Shaping a minibinder against the GINS protein PSF2

A phenylalanine projecting from a target helix was the landmark of this site, and the starting binder gathered aliphatic and aromatic side chains around it. The target was DNA replication complex GINS protein PSF2 from Agaricomycetes, or possibly one domain of it, and the binder was a three-helix protein of 63 residues. All structures and outcomes described here were computed predictions, and none was checked by experiment.

Target sequence: MALPPPLRTSVTPPELELIASEQLVEIVPLIAMERTAFISGAYGPLRPPSKCKIPIWMATNLKLKKKCHIVPPEWLDVDFLQARLAEETTQPEFSKLPFRFAEVAKILLDIAQDDIPNSDKILVLLKDIREARQAKSRDGLRNIDHNELTLPNLCSMEINEIRPFFIRAMNVLTQITRDPAGVDNGRLDGF

Starting binder: SLHAHMVLMRILFSLFRRARPKMKSKAEFRRVMREMKQIIYDASVHFGQDPDLFVREFERQNQ

A model of the two together, with the target as the first chain:
Amino acid sequence: MALPPPLRTSVTPPELELIASEQLVEIVPLIAMERTAFISGAYGPLRPPSKCKIPIWMATNLKLKKKCHIVPPEWLDVDFLQARLAEETTQPEFSKLPFRFAEVAKILLDIAQDDIPNSDKILVLLKDIREARQAKSRDGLRNIDHNELTLPNLCSMEINEIRPFFIRAMNVLTQITRDPAGVDNGRLDGF
Amino acid sequence: SLHAHMVLMRILFSLFRRARPKMKSKAEFRRVMREMKQIIYDASVHFGQDPDLFVREFERQNQ
Repeated sequence: MALPPPLRTSVTPPELELIASEQLVEIVPLIAMERTAFISGAYGPLRPPSKCKIPIWMATNLKLKKKCHIVPPEWLDVDFLQARLAEETTQPEFSKLPFRFAEVAKILLDIAQDDIPNSDKILVLLKDIREARQAKSRDGLRNIDHNELTLPNLCSMEINEIRPFFIRAMNVLTQITRDPAGVDNGRLDGF
Repeated sequence: SLHAHMVLMRILFSLFRRARPKMKSKAEFRRVMREMKQIIYDASVHFGQDPDLFVREFERQNQ
């Protein structure tokens, strides 16, 4: 029996950004606002100048209306990203980055570049990290005969891109443990 | 992207290697080998990479 087609598709990049916008970000509010209930939860109160954590979608709305400043996440920092880039270029493992770093960084740099010190250098560092991860992945295939399957630092974007093929492979392999002799199991082979 | 494709190749090669001891018959080994090669091929095409390169490397490692 073949898997349904919906399980074989990836989420689009805009859908990944929408999902990432549910993550919390710290802000400095410029207006007072009472605690407000939304379908996803209740957020606030906003008490200028006290920092608070709200969803990125809410922070985006307030920032565009000039009603808050974004406090950049600790990882969205030149020193942090330089250390991760050095790790990426010298170590065989992928460096540890937040699960949704690509999506969150894009959103925050798009709307709040003025709140992010050295944002131009941060953009270059993020580009360099992506390129180094790509190069490491290419080199890793040449040595794929290693015993260890450890990808602890995969990001959501990377997982989403591979999910359909990974699921297809797992379906093949689970047939070994449940019904290895099955002739009518719906596999694509002709034998 | 190239990164995602290479991560996937590492996963697929490793999963087959881990499953190899569980394949009890020659027919089952040939079936699983053929199906995994098709997945590797299809993924390489999807990501704009050379499918023959990755299928041949998979075959080489699992002679």

That phenylalanine was target F165, surrounded by binder L8, I39, A43, H46 and F47. Binder helix 1 also reached target S137, L141 and I144, while helix 2 followed the target helix toward V172 and I176. Each mutant was built from, and compared with, the best design up to that point, called the reference.

Mutant 1. With L53F, the models suggested that the binder might well bind the target more avidly. Leucine at this helix 3 position had made no lasting contact, whereas phenylalanine lay against target Q134, S137 and R138. Although these residues are polar, their carbon atoms offer a surface that the larger, flat ring was presumably better able to reach. Elsewhere, binder R10 gained a hydrogen bond to the backbone of target G140. L53F was carried forward.

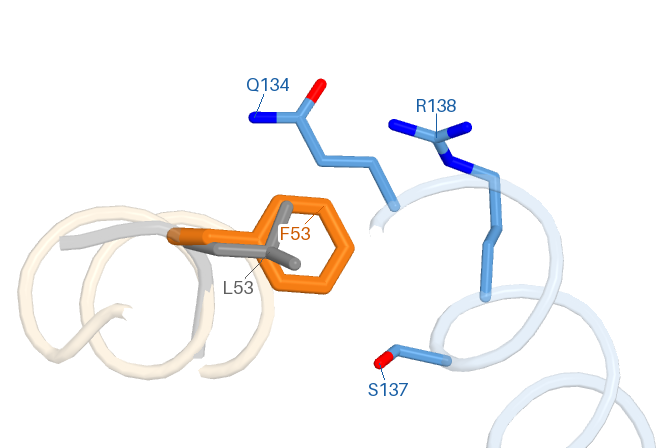
L53F beside target Q134, S137 and R138, with the old binder laid onto the new pose, the old side chain gray, the new one orange and target residues blue. Each close-up shows one of several predicted models, with close polar atoms joined by dashes; only those that persist from model to model count as bonds in the text.

Mutant 2. With R18K+V32Y+R60Y, the modelled binder appeared to bind more tightly. Neither arginine had held a steady contact, but K18 in helix 1 touched target H146 and hydrogen-bonded to its backbone, and Y60 in helix 3 rested on target R142. In helix 2, Y32 kept the valine's contacts with target V172 and I176, adding packing against Q175 and a hydrogen bond to its backbone. Any of these could have helped, and all three replacements entered the reference.

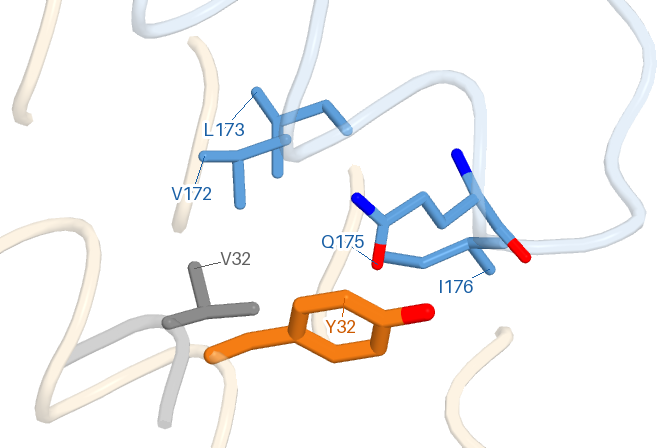
V32Y beside target V172, L173, Q175 and I176.

Mutant 3. Here R17T+K22N+E35R was examined, and predicted binding was essentially unaffected. T17 in helix 1 still touched target H146 but lacked the arginine's hydrogen bond. Loop residue 22 left target R178 and only grazed I176. In helix 2, R35 stayed on target V172 and formed a hydrogen bond to Q175, while binder R31 lost its own bond to that residue. Gains and losses may have balanced, and the reference was kept.

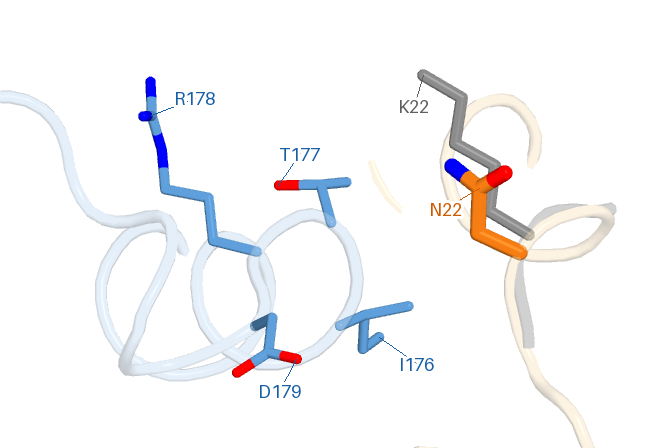
K22N beside target I176, T177, R178 and D179.

Mutant 4. Relative to the reference, K24R was predicted to bind about the same. The loop lysine had hydrogen-bonded to target T177, whereas arginine found no stable partner. That bond was probably worth little, as is common where water competes for polar groups. The replacement was not adopted.

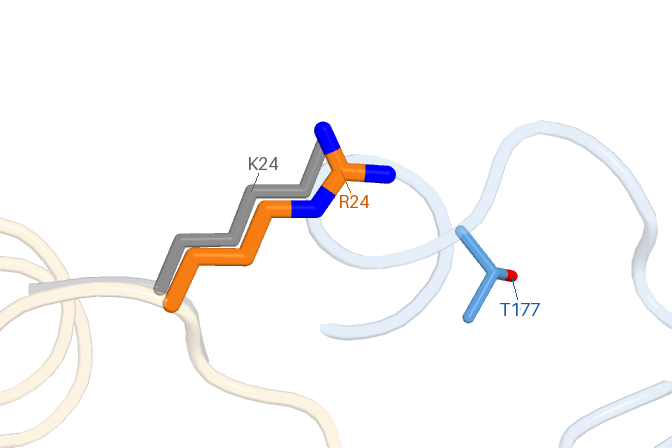
K24R beside target T177.

Mutant 5. For K22S+E35Q, the computed effect on binding was unfavorable. The short serine lost the loop's contact with target R178, while Q35 remained on V172. Hydrogen bonds from binder S14 to target H146 and from binder R31 to target Q175 also disappeared. Mutant 3 had tolerated a similar loss at position 22, so the local contacts did not clearly explain the decline. The reference stood.

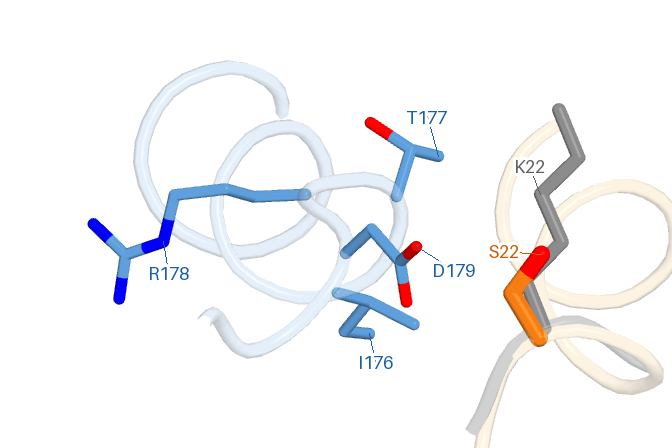
K22S beside target I176, T177, R178 and D179.

Mutant 6. When M6Q+V7L was assessed, the binder fell far short of the reference in the predictions. M6 in helix 1 had lain across target S137, G140 and L141, but glutamine made no steady contact. Its neighbor at position 7 kept target L154 and exchanged P152 for L151. The pose shifted, and binder R10 lost its bond to target G140. Added polarity at position 6 or added bulk at 7 could have unseated the helix, and neither was kept.

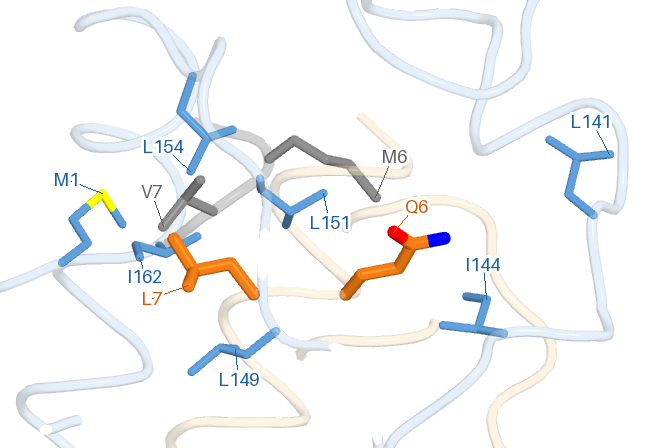
M6Q+V7L beside target residues including L141, L151 and L154.

Mutant 7. With E57T+Q61L, the models suggested that the binder might well bind far less avidly. E57 in helix 3 had formed salt bridges with target R138 and R142, which the short, neutral threonine could not reproduce. L61 touched target I144 but gave up the glutamine's hydrogen bond to the L141 backbone. The binder shifted, suggesting that one or both polar residues had helped to position it. The pair was discarded.

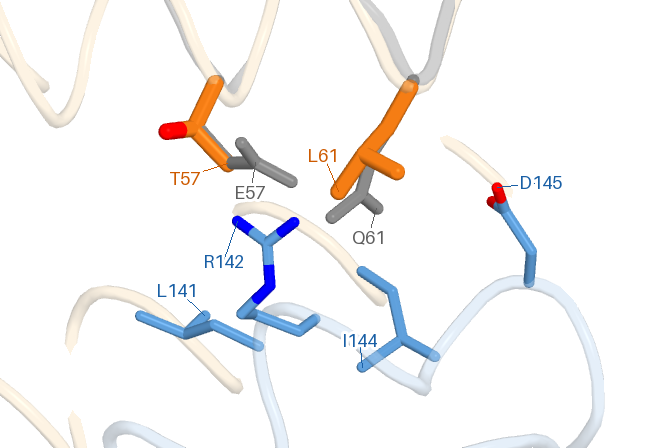
E57T+Q61L beside target L141, R142, I144 and D145, with the old binder laid onto the new pose.

Mutant 8. With M6T+R10Y+Y32V, the modelled binder appeared to bind much less tightly. T6 lost the methionine's packing and merely brushed target F94. Y10 stayed against target I144 without the arginine's bond to the G140 backbone, and V32 surrendered the contacts with target Q175. The damage could not be assigned to one replacement, although removal of M6 had again accompanied a large decline. None was retained.

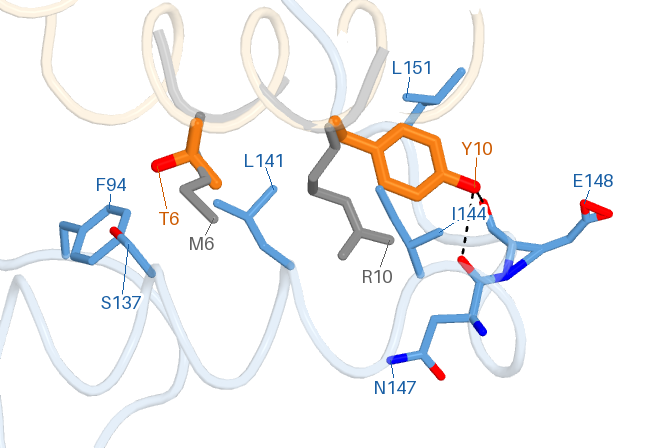
M6T+R10Y beside target residues including F94, S137, L141 and I144.

Mutant 9. Here M23Y was examined, and computed binding was about unchanged. The loop methionine had rested on target I176, which tyrosine scarcely reached. This peripheral contact therefore seemed dispensable, and the reference stayed as it was.

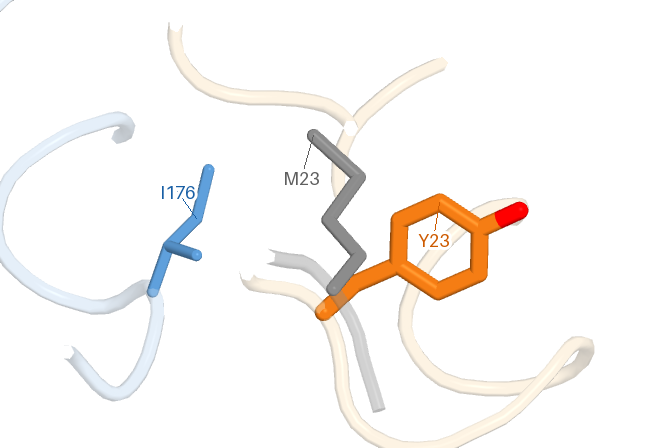
M23Y beside target I176.

Mutant 10. Relative to the reference, F53E was predicted to bind far worse. The ring had covered target Q134, S137 and R138, and with glutamate in its place the binder could not be positioned reliably, so no new contacts could be read. Despite the nearby positive charge, this patch apparently favored a broad nonpolar side chain. F53 was kept.

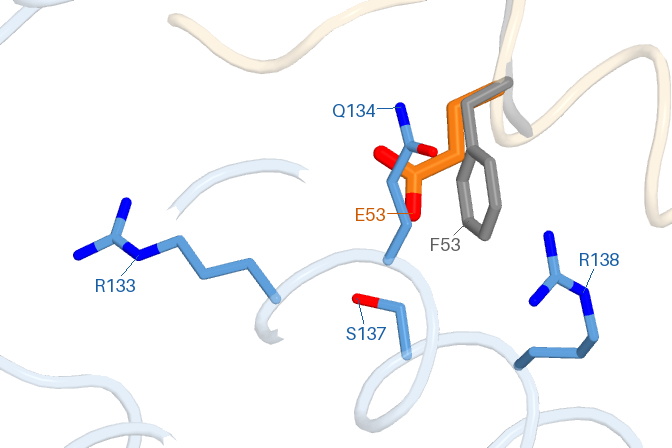
F53E beside target R133, Q134, S137 and R138, with the mutant laid onto the earlier design's pose.

Mutant 11. For A19F+E28D+F53E, the predicted effect on binding was strongly unfavorable. In helix 1, F19 packed against target L173, I176 and T177, a patch alanine had hardly reached. Position 28 in helix 2 made no steady contact before or after. E53 formed a salt bridge with target R138 in a shifted pose, but the ring's packing was gone. Given mutant 10, F53E was the likeliest cause, and the new contacts did not compensate. The reference was unchanged.

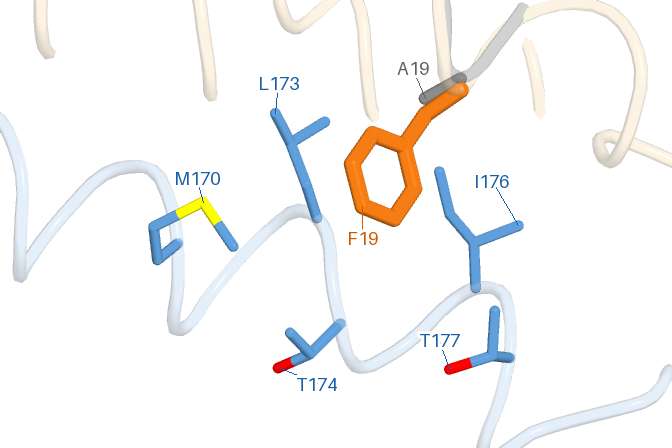
A19F beside target M170, L173, T174, I176 and T177, with the old binder laid onto the new pose.

Mutant 12. When L15R+A19G was assessed, the binder performed like the reference in the predictions. In helix 1, R15 kept target M170 and traded F166 for L173, perhaps because its long carbon stem could stand in for leucine. G19 lost only glancing contacts. Binder S14 and R17 both lost their hydrogen bonds to target H146, suggesting that these were not essential. Neither replacement was carried forward.

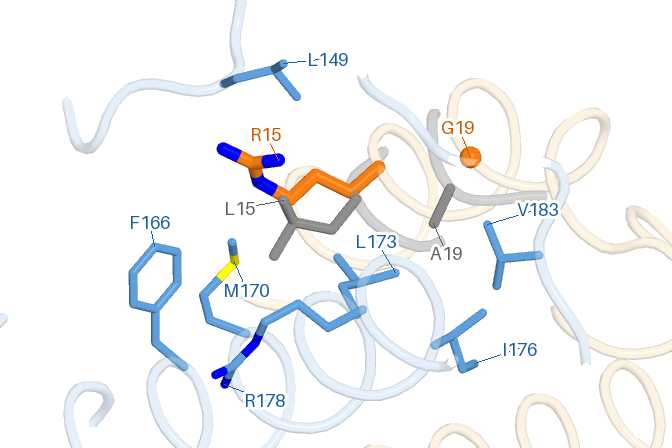
L15R+A19G beside target residues including F166, M170, L173 and I176.

Mutant 13. With I11M+Y32R, the models suggested that the binder might well bind just as before. M11 in helix 1 preserved the contact with target F166 and added L151. Like tyrosine, R32 lay along target V172, Q175 and I176, now hydrogen-bonding to Q175 and the V172 backbone. A long side chain with a polar tip seemed to serve here with or without a ring. The reference remained in place.

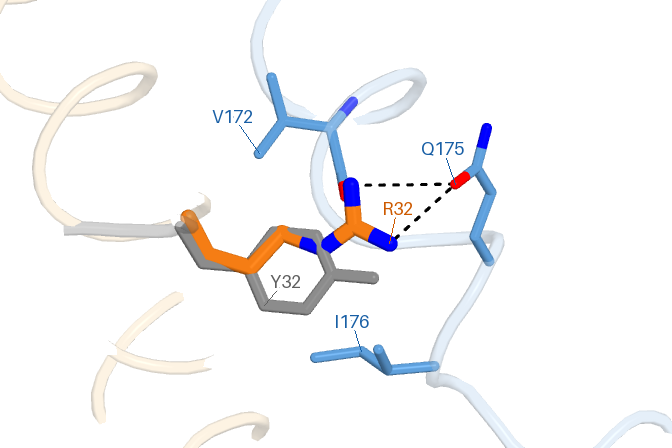
Y32R beside target V172, Q175 and I176.

Mutant 14. With M23Y+Q49M, the modelled binder appeared to bind more tightly. Y23 had no lasting contact with the target. In the loop before helix 3, Q49 had only skimmed target R133, whereas methionine settled against F94, which binder M6 now touched as well. Because M23Y alone had been neutral, the gain most likely came from Q49M, whose flexible, sulfur-containing side chain suits an aromatic ring. Both replacements joined the reference.

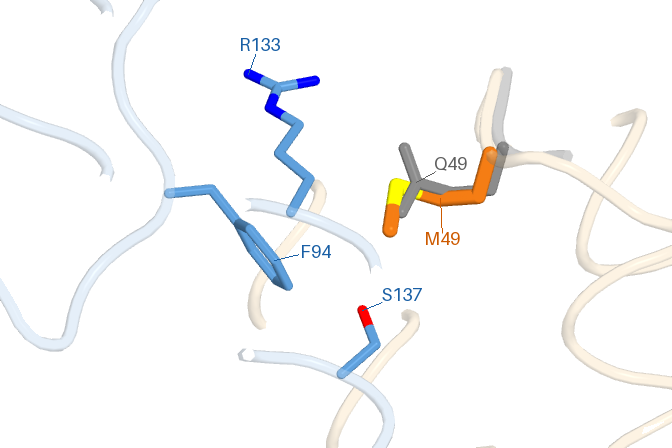
Q49M beside target F94, R133 and S137.

Mutant 15. Here V7I+V45L+F53E was examined, and predicted binding was greatly diminished. In the reference, V7 had fitted against target P152 and L154, V45 in helix 2 had touched target L16 and made a backbone hydrogen bond with R100, and F53 had covered its usual patch. The mutant gave no trustworthy pose. F53E alone had done the same earlier, so little could be learned about the other two replacements. None was adopted.

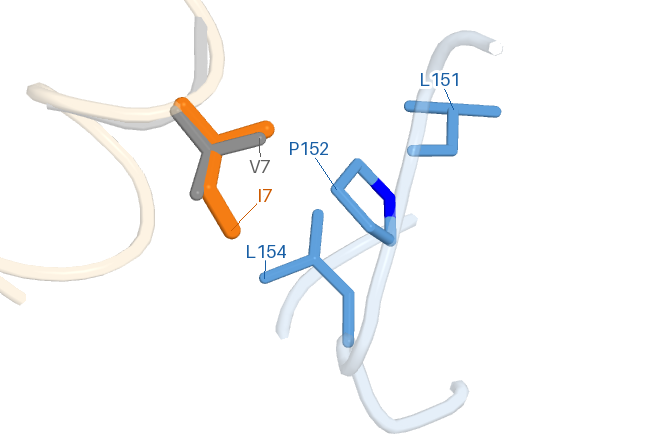
V7I beside target L151, P152 and L154, with the mutant laid onto the earlier design's pose.

The best design overall was mutant 14, which carried R18K+M23Y+V32Y+Q49M+L53F+R60Y relative to the start. It was predicted to bind far better than the starting binder, and its interface was modelled with confidence.

Final binder: SLHAHMVLMRILFSLFRKARPKYKSKAEFRRYMREMKQIIYDASVHFGMDPDFFVREFEYQNQ

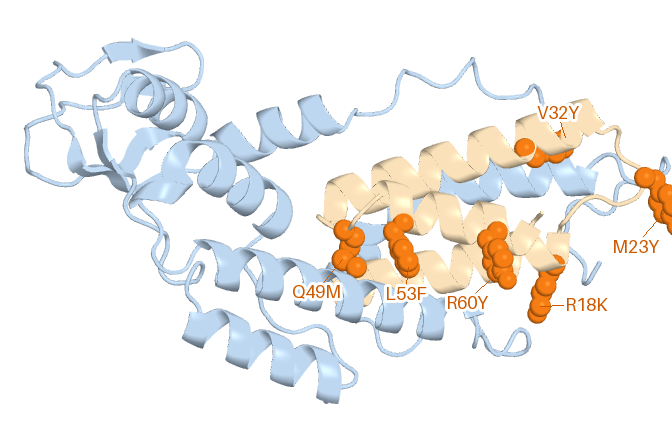
The whole final complex, with the target pale blue, the binder pale orange and side chains that differ from the start as orange spheres.

Taken together, the predictions favored a nonpolar binder face, with M6 on target F94 and L141, V7 on P152 and L154, and L8, I39 and F47 around F165. The clearest preference was for an aromatic ring at binder position 53, against target Q134, S137 and R138, followed by methionine at 49 against F94. The best design also had a long, polar-tipped side chain at 32, an acid at 57 between target R138 and R142, tyrosine at 60, and hydrogen bonds from R10, K18 and Q61 to the target backbone, although these positions were only changed in combinations. Binder loop positions 23 and 24 tolerated the replacements tried. The predictions disfavored glutamate at 53, even when it formed a salt bridge, along with combinations that put a polar residue at 6 or removed the polar contacts of 57 and 61.